The target was a thioredoxin domain-containing protein from Nitrospirota.

Target sequence: MTAMGMARIPPGTSAASFDLPSLDGGRMGSKDFAGKVVLLNFWATWCGPCKDEMPSLGRLREQLDPNVFAVVTMTTDVQADGIRRFLAQLRVTLPVLFDEQQDVSRAFMVRGLPTTFLIAADGTVLARAVGPREWDSAAAVALMQQALGQK

Starting minibinder sequence: MKYSPETEELLFAFIRFFLRSVENGDLEFAYQSYEDFADYMGMTPEEFLPDFLEGMEEYLRRNQ

Structure prediction before any mutation:
């Protein structure tokens, strides 16, 4: 296992594209994150471990440069007000995209929640984590910095 | 059903996910998620089943 217990993905595996409604209104998709390292998280409001890790995802997002790094979450839930209440209670600010039909989760072959993918700036999938993590740990930050390219 | 409005909202969100997963043929994901949600609710899968079925009936009734 690599750092954080993420399983490495075979080289050259491209992330599935997406274009989905956003909690903030409008749509967001793969093109909005082009050139950035993306941590893509699949979750649901009924998933206890998903809620447990979400604050650390928010803290990780705050620590890294948004011009080169993004955290994006996707949910099959459709109740925007419930999601806003959940995020407000956790004091978390994260992009939420609605994968209502499960098309994107199926394209990424998500088979458990939470599932998180680390996607390189060129759109290739570097790693996958099934289950919750402490995403703002020193190990997690180091992993994201490795993905951004050591200088 | 004898759940708070907030818990009922979670149950319906789960039921919607479950039905979609079955419709898509993702049966293993559906079953694993059922077990995980039952555990989150503090129950075994067997203990949760009556509440799940009652919730399913109510969900389908509201969405006719």
């Amino acid at each position: 296992m690599t750092a954080m217990g993420m399983a490495r993905i075979p080289p050259g595996t491209s992330a599935a594209s997406f274009d989905l409604p956003s909690l903030d209104g409008g749509r967001m998709g793969s093109k909005d994150f082009a050139g950035k390292v993306v941590l893509l998280n699949f979750w649901a409001t009924w998933c206890g471990p998903c809620k447990d890790e979400m604050p650390s995802l928010g803290r990780l997002r705050e620590q890294l440069d948004p011009n080169v790094f993004a955290v994006v979450t996707m949910t099959t839930d459709v109740q925007a007000d419930g999601i806003r209440r959940f995020l407000a209670q956790l004091r978390v600010t994260l992009p939420v995209l609605f994968d209502e039909q499960q098309d994107v989760s199926r394209a990424f072959m998500v088979r458990g929640l939470p599932t998180t993918f680390l996607i390189a700036a060129d759109g290739t999938v570097l790693a996958r984590a099934v289950g919750p993590r402490e995403w703002d740990s020193a190990a997690a930050v180091a992993l994201m910095q490795q993905a951004l390219g050591q200088k | 059903m004898k759940y708070s409005p907030e818990t009922e909202e979670l149950l319906f969100a789960f039921i919607r996910f479950f039905l979609r997963s079955v419709e898509n043929g993702d049966l293993e994901f559906a079953y694993q998620s059922y077990e995980d949600f039952a555990d989150y609710m503090g129950m075994t899968p067997e203990e949760f089943l009556p509440d799940f079925l009652e919730g399913m009936e109510e969900y389908l009734r509201r969405n006719q």

All structures and binding outcomes below were predicted by computer, and none was measured.

The first candidate carried Gln32Asn in the binder's second helix, where the glutamine had no steady target contact. With this replacement, the target was predicted to be held more tightly. Asn32 hydrogen-bonded to the backbone of target Arg111, and binder Glu28 gained packing and a salt bridge with that arginine, although polar contacts with target Arg106 and Lys51 were lost. The shorter side chain probably placed its amide better against the backbone. Asn32 was carried forward.

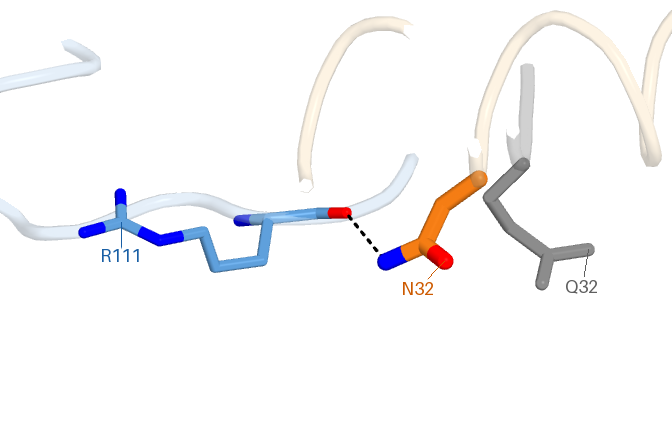
Gln32Asn beside target Arg111, with the old side chain gray, the new one orange and the target blue. The close-ups each come from a single predicted structure, whose polar contacts are dashed; only those that persist from model to model count as bonds in the text.

Tyr40Arg replaced a second-helix tyrosine that rested against target Gly48. In the model, it left the binder about as sticky as the best design so far, and it was not kept. Arg40 packed against target Trp46 and Gly48 and hydrogen-bonded to the backbone of Thr45 and Trp46. The cost of immobilizing a flexible, charged side chain may have offset those bonds.

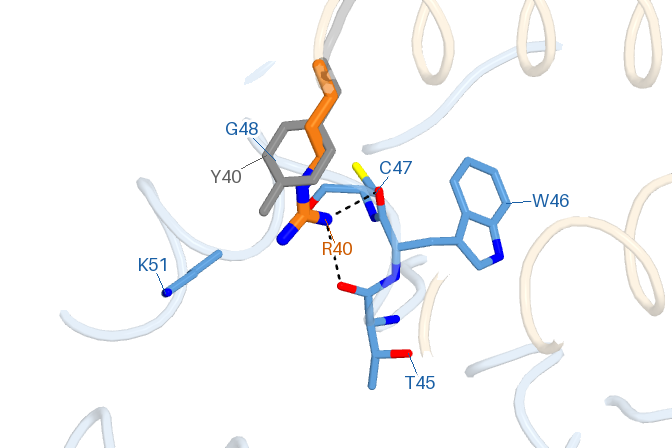
Tyr40Arg with target Thr45, Trp46, Gly48 and Lys51.

Ala13Leu enlarged a first-helix residue that only grazed target Thr45, Trp46 and Asp77. This variant was a weaker predicted binder. Leucine made similarly marginal contacts, now with target Thr45, Trp46 and Gln79, so the added bulk apparently found no pocket to fill.

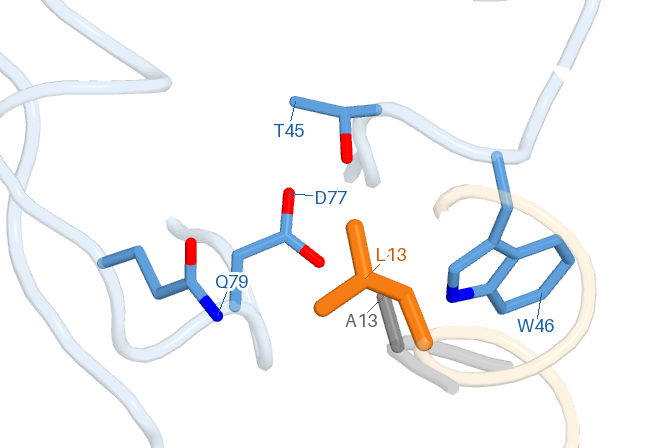
Ala13Leu with target Thr45, Trp46, Asp77 and Gln79.

Leu10Phe changed a first-helix residue lying against target Thr45. The computed hold on the target weakened. Phenylalanine lay against the same threonine, and the contacts did not explain the decline.

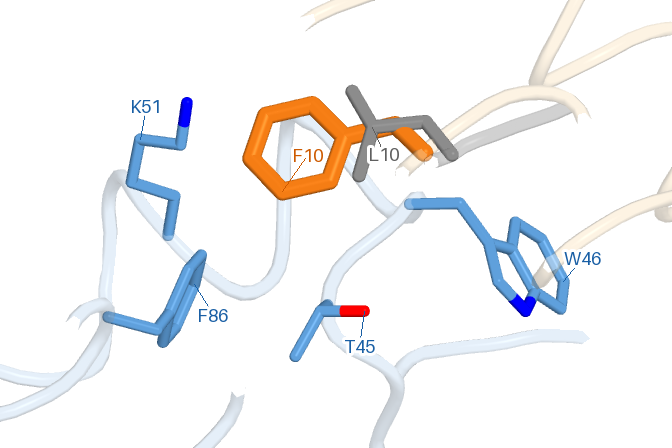
Leu10Phe with target Thr45, Trp46, Lys51 and Phe86.

Arg16Glu reversed a charge in the first helix. The arginine had packed against target Val78 and Glu100, formed a salt bridge with Glu100 and hydrogen-bonded to the Thr76 backbone. The replacement left modelled stickiness about the same and was not adopted. Glu16 lost those contacts and sat near the like charge of target Glu100, suggesting that the original salt bridge contributed little overall.

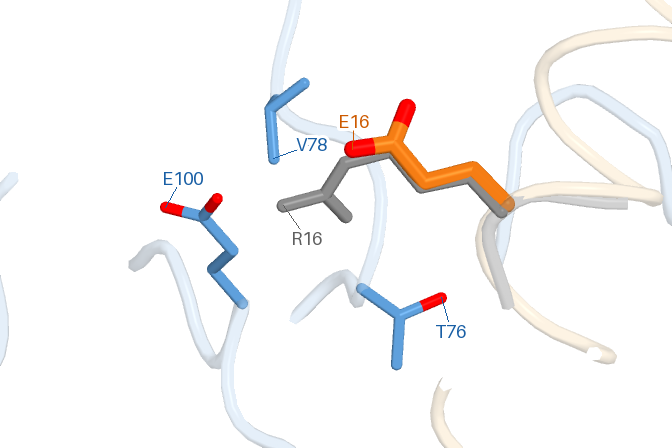
Arg16Glu with target Thr76, Val78 and Glu100.

The next candidate combined Asn24Arg and Ser33Ala. Asn24, in the first helix, had hydrogen-bonded to the backbone of target Gln101 and touched Arg106, while Ser33, in the second, lay against target Trp46. The pair made a far weaker predicted binder. Arg24 kept the Gln101 bond and gained a salt bridge with target Asp103 and a backbone hydrogen bond to Arg106, but brought its charge close to that arginine. Ala33 still touched Trp46, and binder Phe17 lost its backbone bond to target Gln102. Repulsion may have contributed, though neither replacement was tested alone.

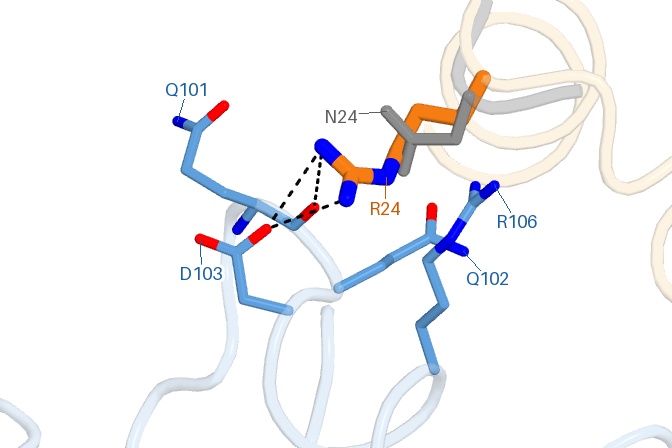
Asn24Arg with target Gln101, Gln102, Asp103 and Arg106.

Arg20Pro replaced a first-helix arginine that hydrogen-bonded to target Gln101 and packed against Gln101 and Gln102. The target was expected to be held far more weakly. Pro20 made no steady contact, and the binder shifted, losing packing against target Thr45, Thr76 and Val78 while its Glu6 and Glu9 found new contacts. Proline lacks the backbone hydrogen that a helix needs, so it probably distorted the helix besides removing the arginine's contacts.

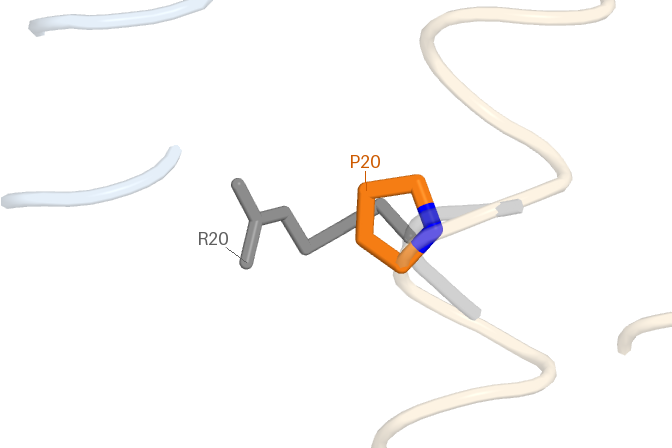
Arg20Pro, with the old binder laid onto the new pose and no target residue near enough to draw.

Asp26Trp altered the loop between the helices, where aspartate brushed target Arg106 and Val110. It rendered the modelled binder much less sticky. Trp26 packed against Arg106, but binder Phe17 and Asn24 lost hydrogen bonds and Glu28 lost its packing against target Arg111. The large ring may have unsettled its neighbors, despite a new bond from binder Arg20 to the backbone of target Glu100.

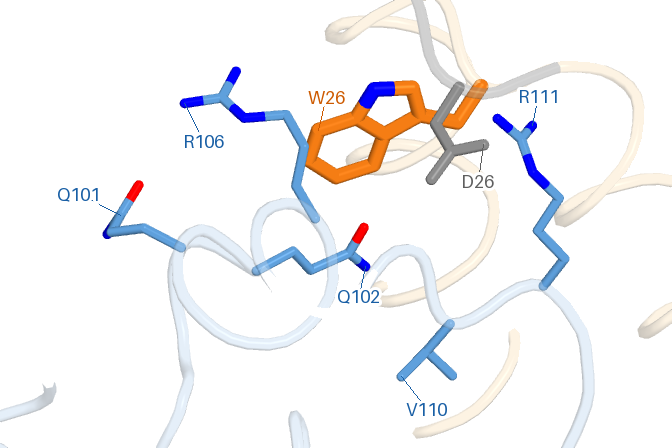
Asp26Trp with target Gln101, Gln102, Arg106, Val110 and Arg111.

Arg16Lys exchanged the arginine that contacted target Thr76, Val78 and Glu100. The variant was predicted to bind about equally well, and Arg16 stayed. Lysine kept only the Glu100 salt bridge. Together with the glutamate result, this suggested a tolerant position.

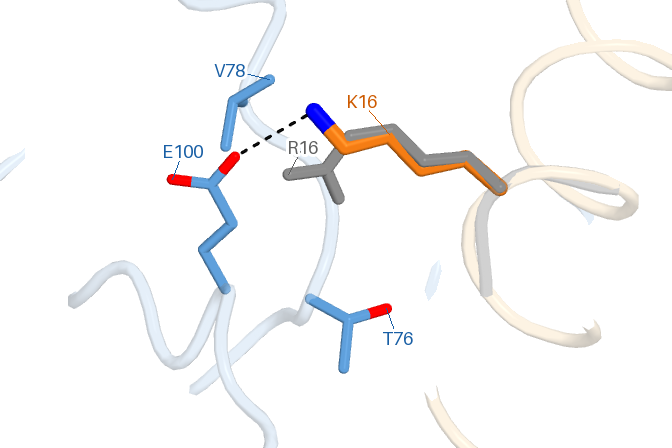
Arg16Lys with target Thr76, Val78 and Glu100.

Asn24Arg was then paired with Glu28Asp. Asn24 had contacted target Gln101 and Arg106, and second-helix Glu28 had packed and formed a salt bridge with target Arg111. The predicted grip on the target loosened. Asp28 preserved both interactions, while Arg24 again paired with target Asp103 and approached the positive Arg106. Binder Phe17 lost its backbone bond to target Gln102, and binder Arg20 its packing against Gln101. Two declines sharing Arg24 cast suspicion on it without isolating it.

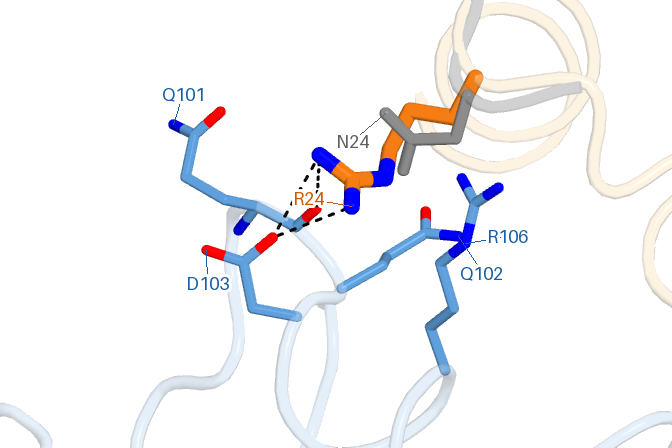
Asn24Arg with target Gln101, Gln102, Asp103 and Arg106.

Asp26Leu changed the loop residue that lightly touched target Arg106 and Val110. Computed stickiness was essentially unchanged, and Asp26 stayed. Leu26 packed against target Gln102 and Arg106, and binder Asn24 gained a bond to Gln102, but binder Phe17 and Arg20 lost contacts. Gains and losses seemed to cancel, with leucine accommodated more easily than tryptophan.

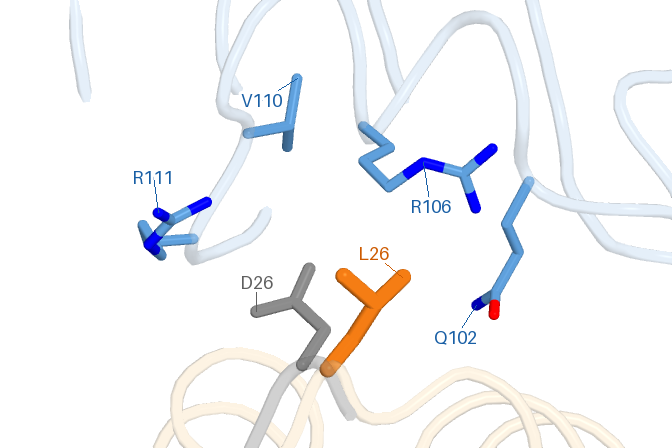
Asp26Leu with target Gln102, Arg106, Val110 and Arg111.

Ser33Tyr and Tyr40Gln together replaced second-helix residues resting against target Trp46 and Gly48, respectively. This candidate was a much weaker binder in the prediction. Tyr33 packed against target Trp46, Arg111 and Gly112 and bonded to the Gly112 backbone, while Gln40 bonded to the backbone of target Gly48. However, binder Glu28 lost its hold on Arg111, and binder Asn24 its bond to target Gln101. Crowding by Tyr33 was plausible, but the two effects could not be separated.

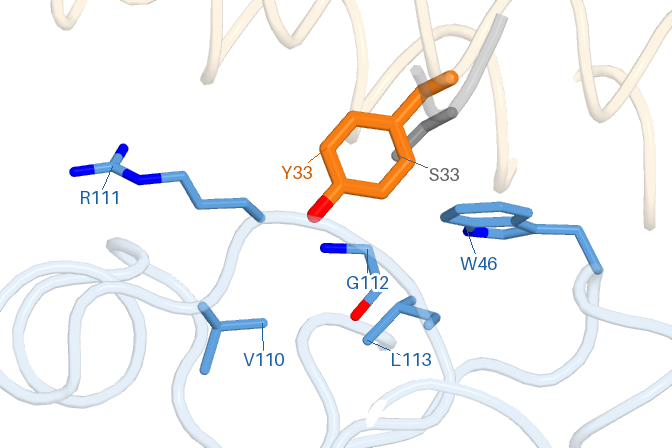
Ser33Tyr with target Trp46, Arg111, Gly112 and Leu113.

Phe29Leu shrank a second-helix residue that lay across the target loop from Val110 to Leu113. The target was predicted to be held less firmly. Leucine reached only Arg111 and Gly112 of that loop, suggesting that the broad aromatic ring covered it better.

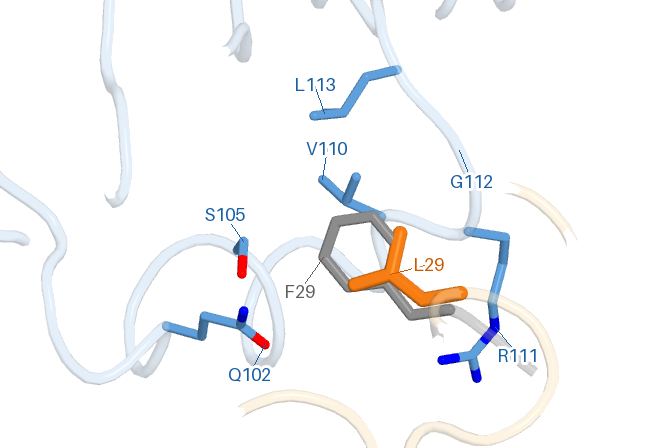
Phe29Leu with target Val110, Arg111, Gly112 and Leu113.

Phe17His replaced a first-helix residue that packed against target Trp46, Thr76 and Gln102 and made a backbone hydrogen bond to Gln102. It made the binder stickier in the model. His17 retained the backbone bond and the Trp46 and Thr76 packing, and added hydrogen bonds to Thr76 and Gln102. Binder Phe29 now also touched Gln102. A ring with polar nitrogens probably suited this partly polar site better than a hydrocarbon ring. His17 joined Asn32 in the best design so far.

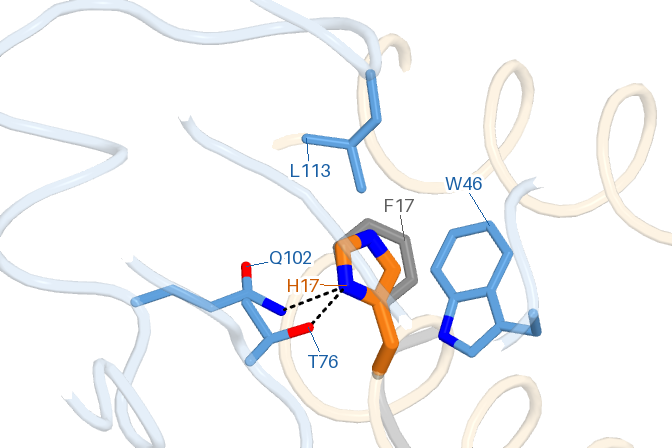
Phe17His with target Trp46, Thr76, Gln102 and Leu113.

Ala13Trp replaced the alanine that skimmed target Thr45, Trp46 and Asp77. Relative to the His17 design, it was a far weaker predicted binder. Trp13 packed against target Val78 and Gln79, but binder Glu9 lost its salt bridge with target Arg85, and binder Arg16 and Asn24 lost contacts too. As with leucine, the position appeared poorly suited to bulk.

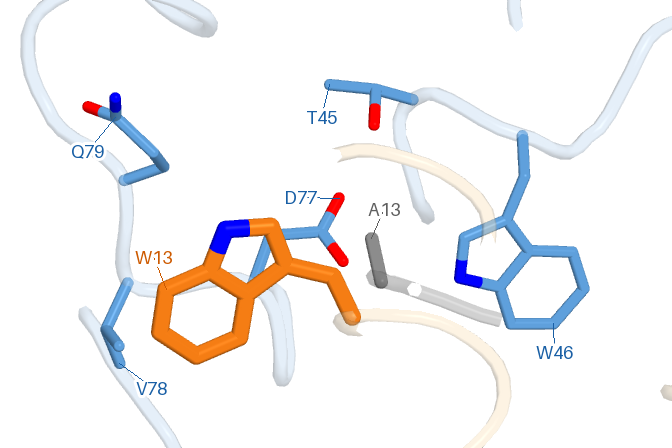
Ala13Trp with target Thr45, Trp46, Asp77, Val78 and Gln79.

Asp36Thr and Tyr40Arg were combined in the second helix. Asp36 had made only glancing contact with target Trp46 and Leu113, as had Tyr40 with target Trp46 and Gly48. With both adopted, the target was predicted to be held more tightly, and both were kept. Thr36 packed against target Trp46 and Cys47, while Arg40 hydrogen-bonded to the backbone of target Thr45 and Trp46 despite the nearby positive Lys51. An uncharged threonine plausibly suited this nonpolar patch better than aspartate. Arg40 alone had made little difference in an earlier design, but Thr36 was never tested alone, so the gain belonged to the pair.

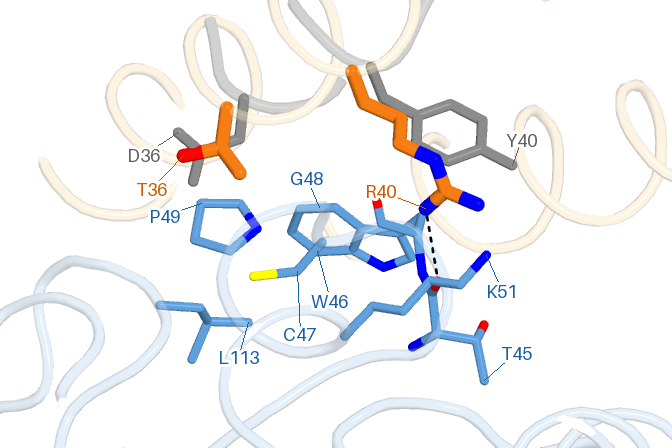
Asp36Thr and Tyr40Arg with target Thr45, Trp46, Cys47, Lys51 and Leu113.

The best design overall carried Phe17His, Gln32Asn, Asp36Thr and Tyr40Arg. Its interface was modelled confidently, and it was predicted to bind far better than the starting design.

Final sequence: MKYSPETEELLFAFIRHFLRSVENGDLEFAYNSYETFADRMGMTPEEFLPDFLEGMEEYLRRNQ

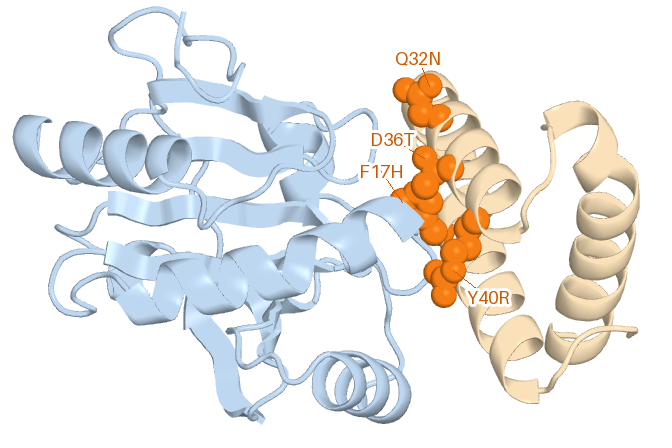
The final complex, with the target pale blue, the binder pale orange and the replaced side chains as orange spheres.

The predictions favored a binder that surrounded target Trp46, here with Leu10, Phe14, His17, Ser33, Thr36 and Phe37, and hydrogen-bonded to nearby loops. They preferred a polar ring at binder position 17 for target Thr76 and Gln102, a broad aromatic at 29 over target Val110 to Leu113, and a short amide at 32 for the backbone of target Arg111. Threonine at 36 together with arginine at 40 suited the target stretch from Thr45 to Cys47. Binder Arg20, Ser21 and Asn24 supplied polar contacts to target Gln101 and Gln102, while position 16 tolerated either charge.

The predictions disfavored bulk at binder position 13, phenylalanine at 10, tryptophan at 26 and proline at 20. Arginine at 24 and alanine or tyrosine at 33 also looked unfavorable, although they were tested only in pairs. New contacts from large side chains generally did not improve predicted binding when established contacts were lost along the way.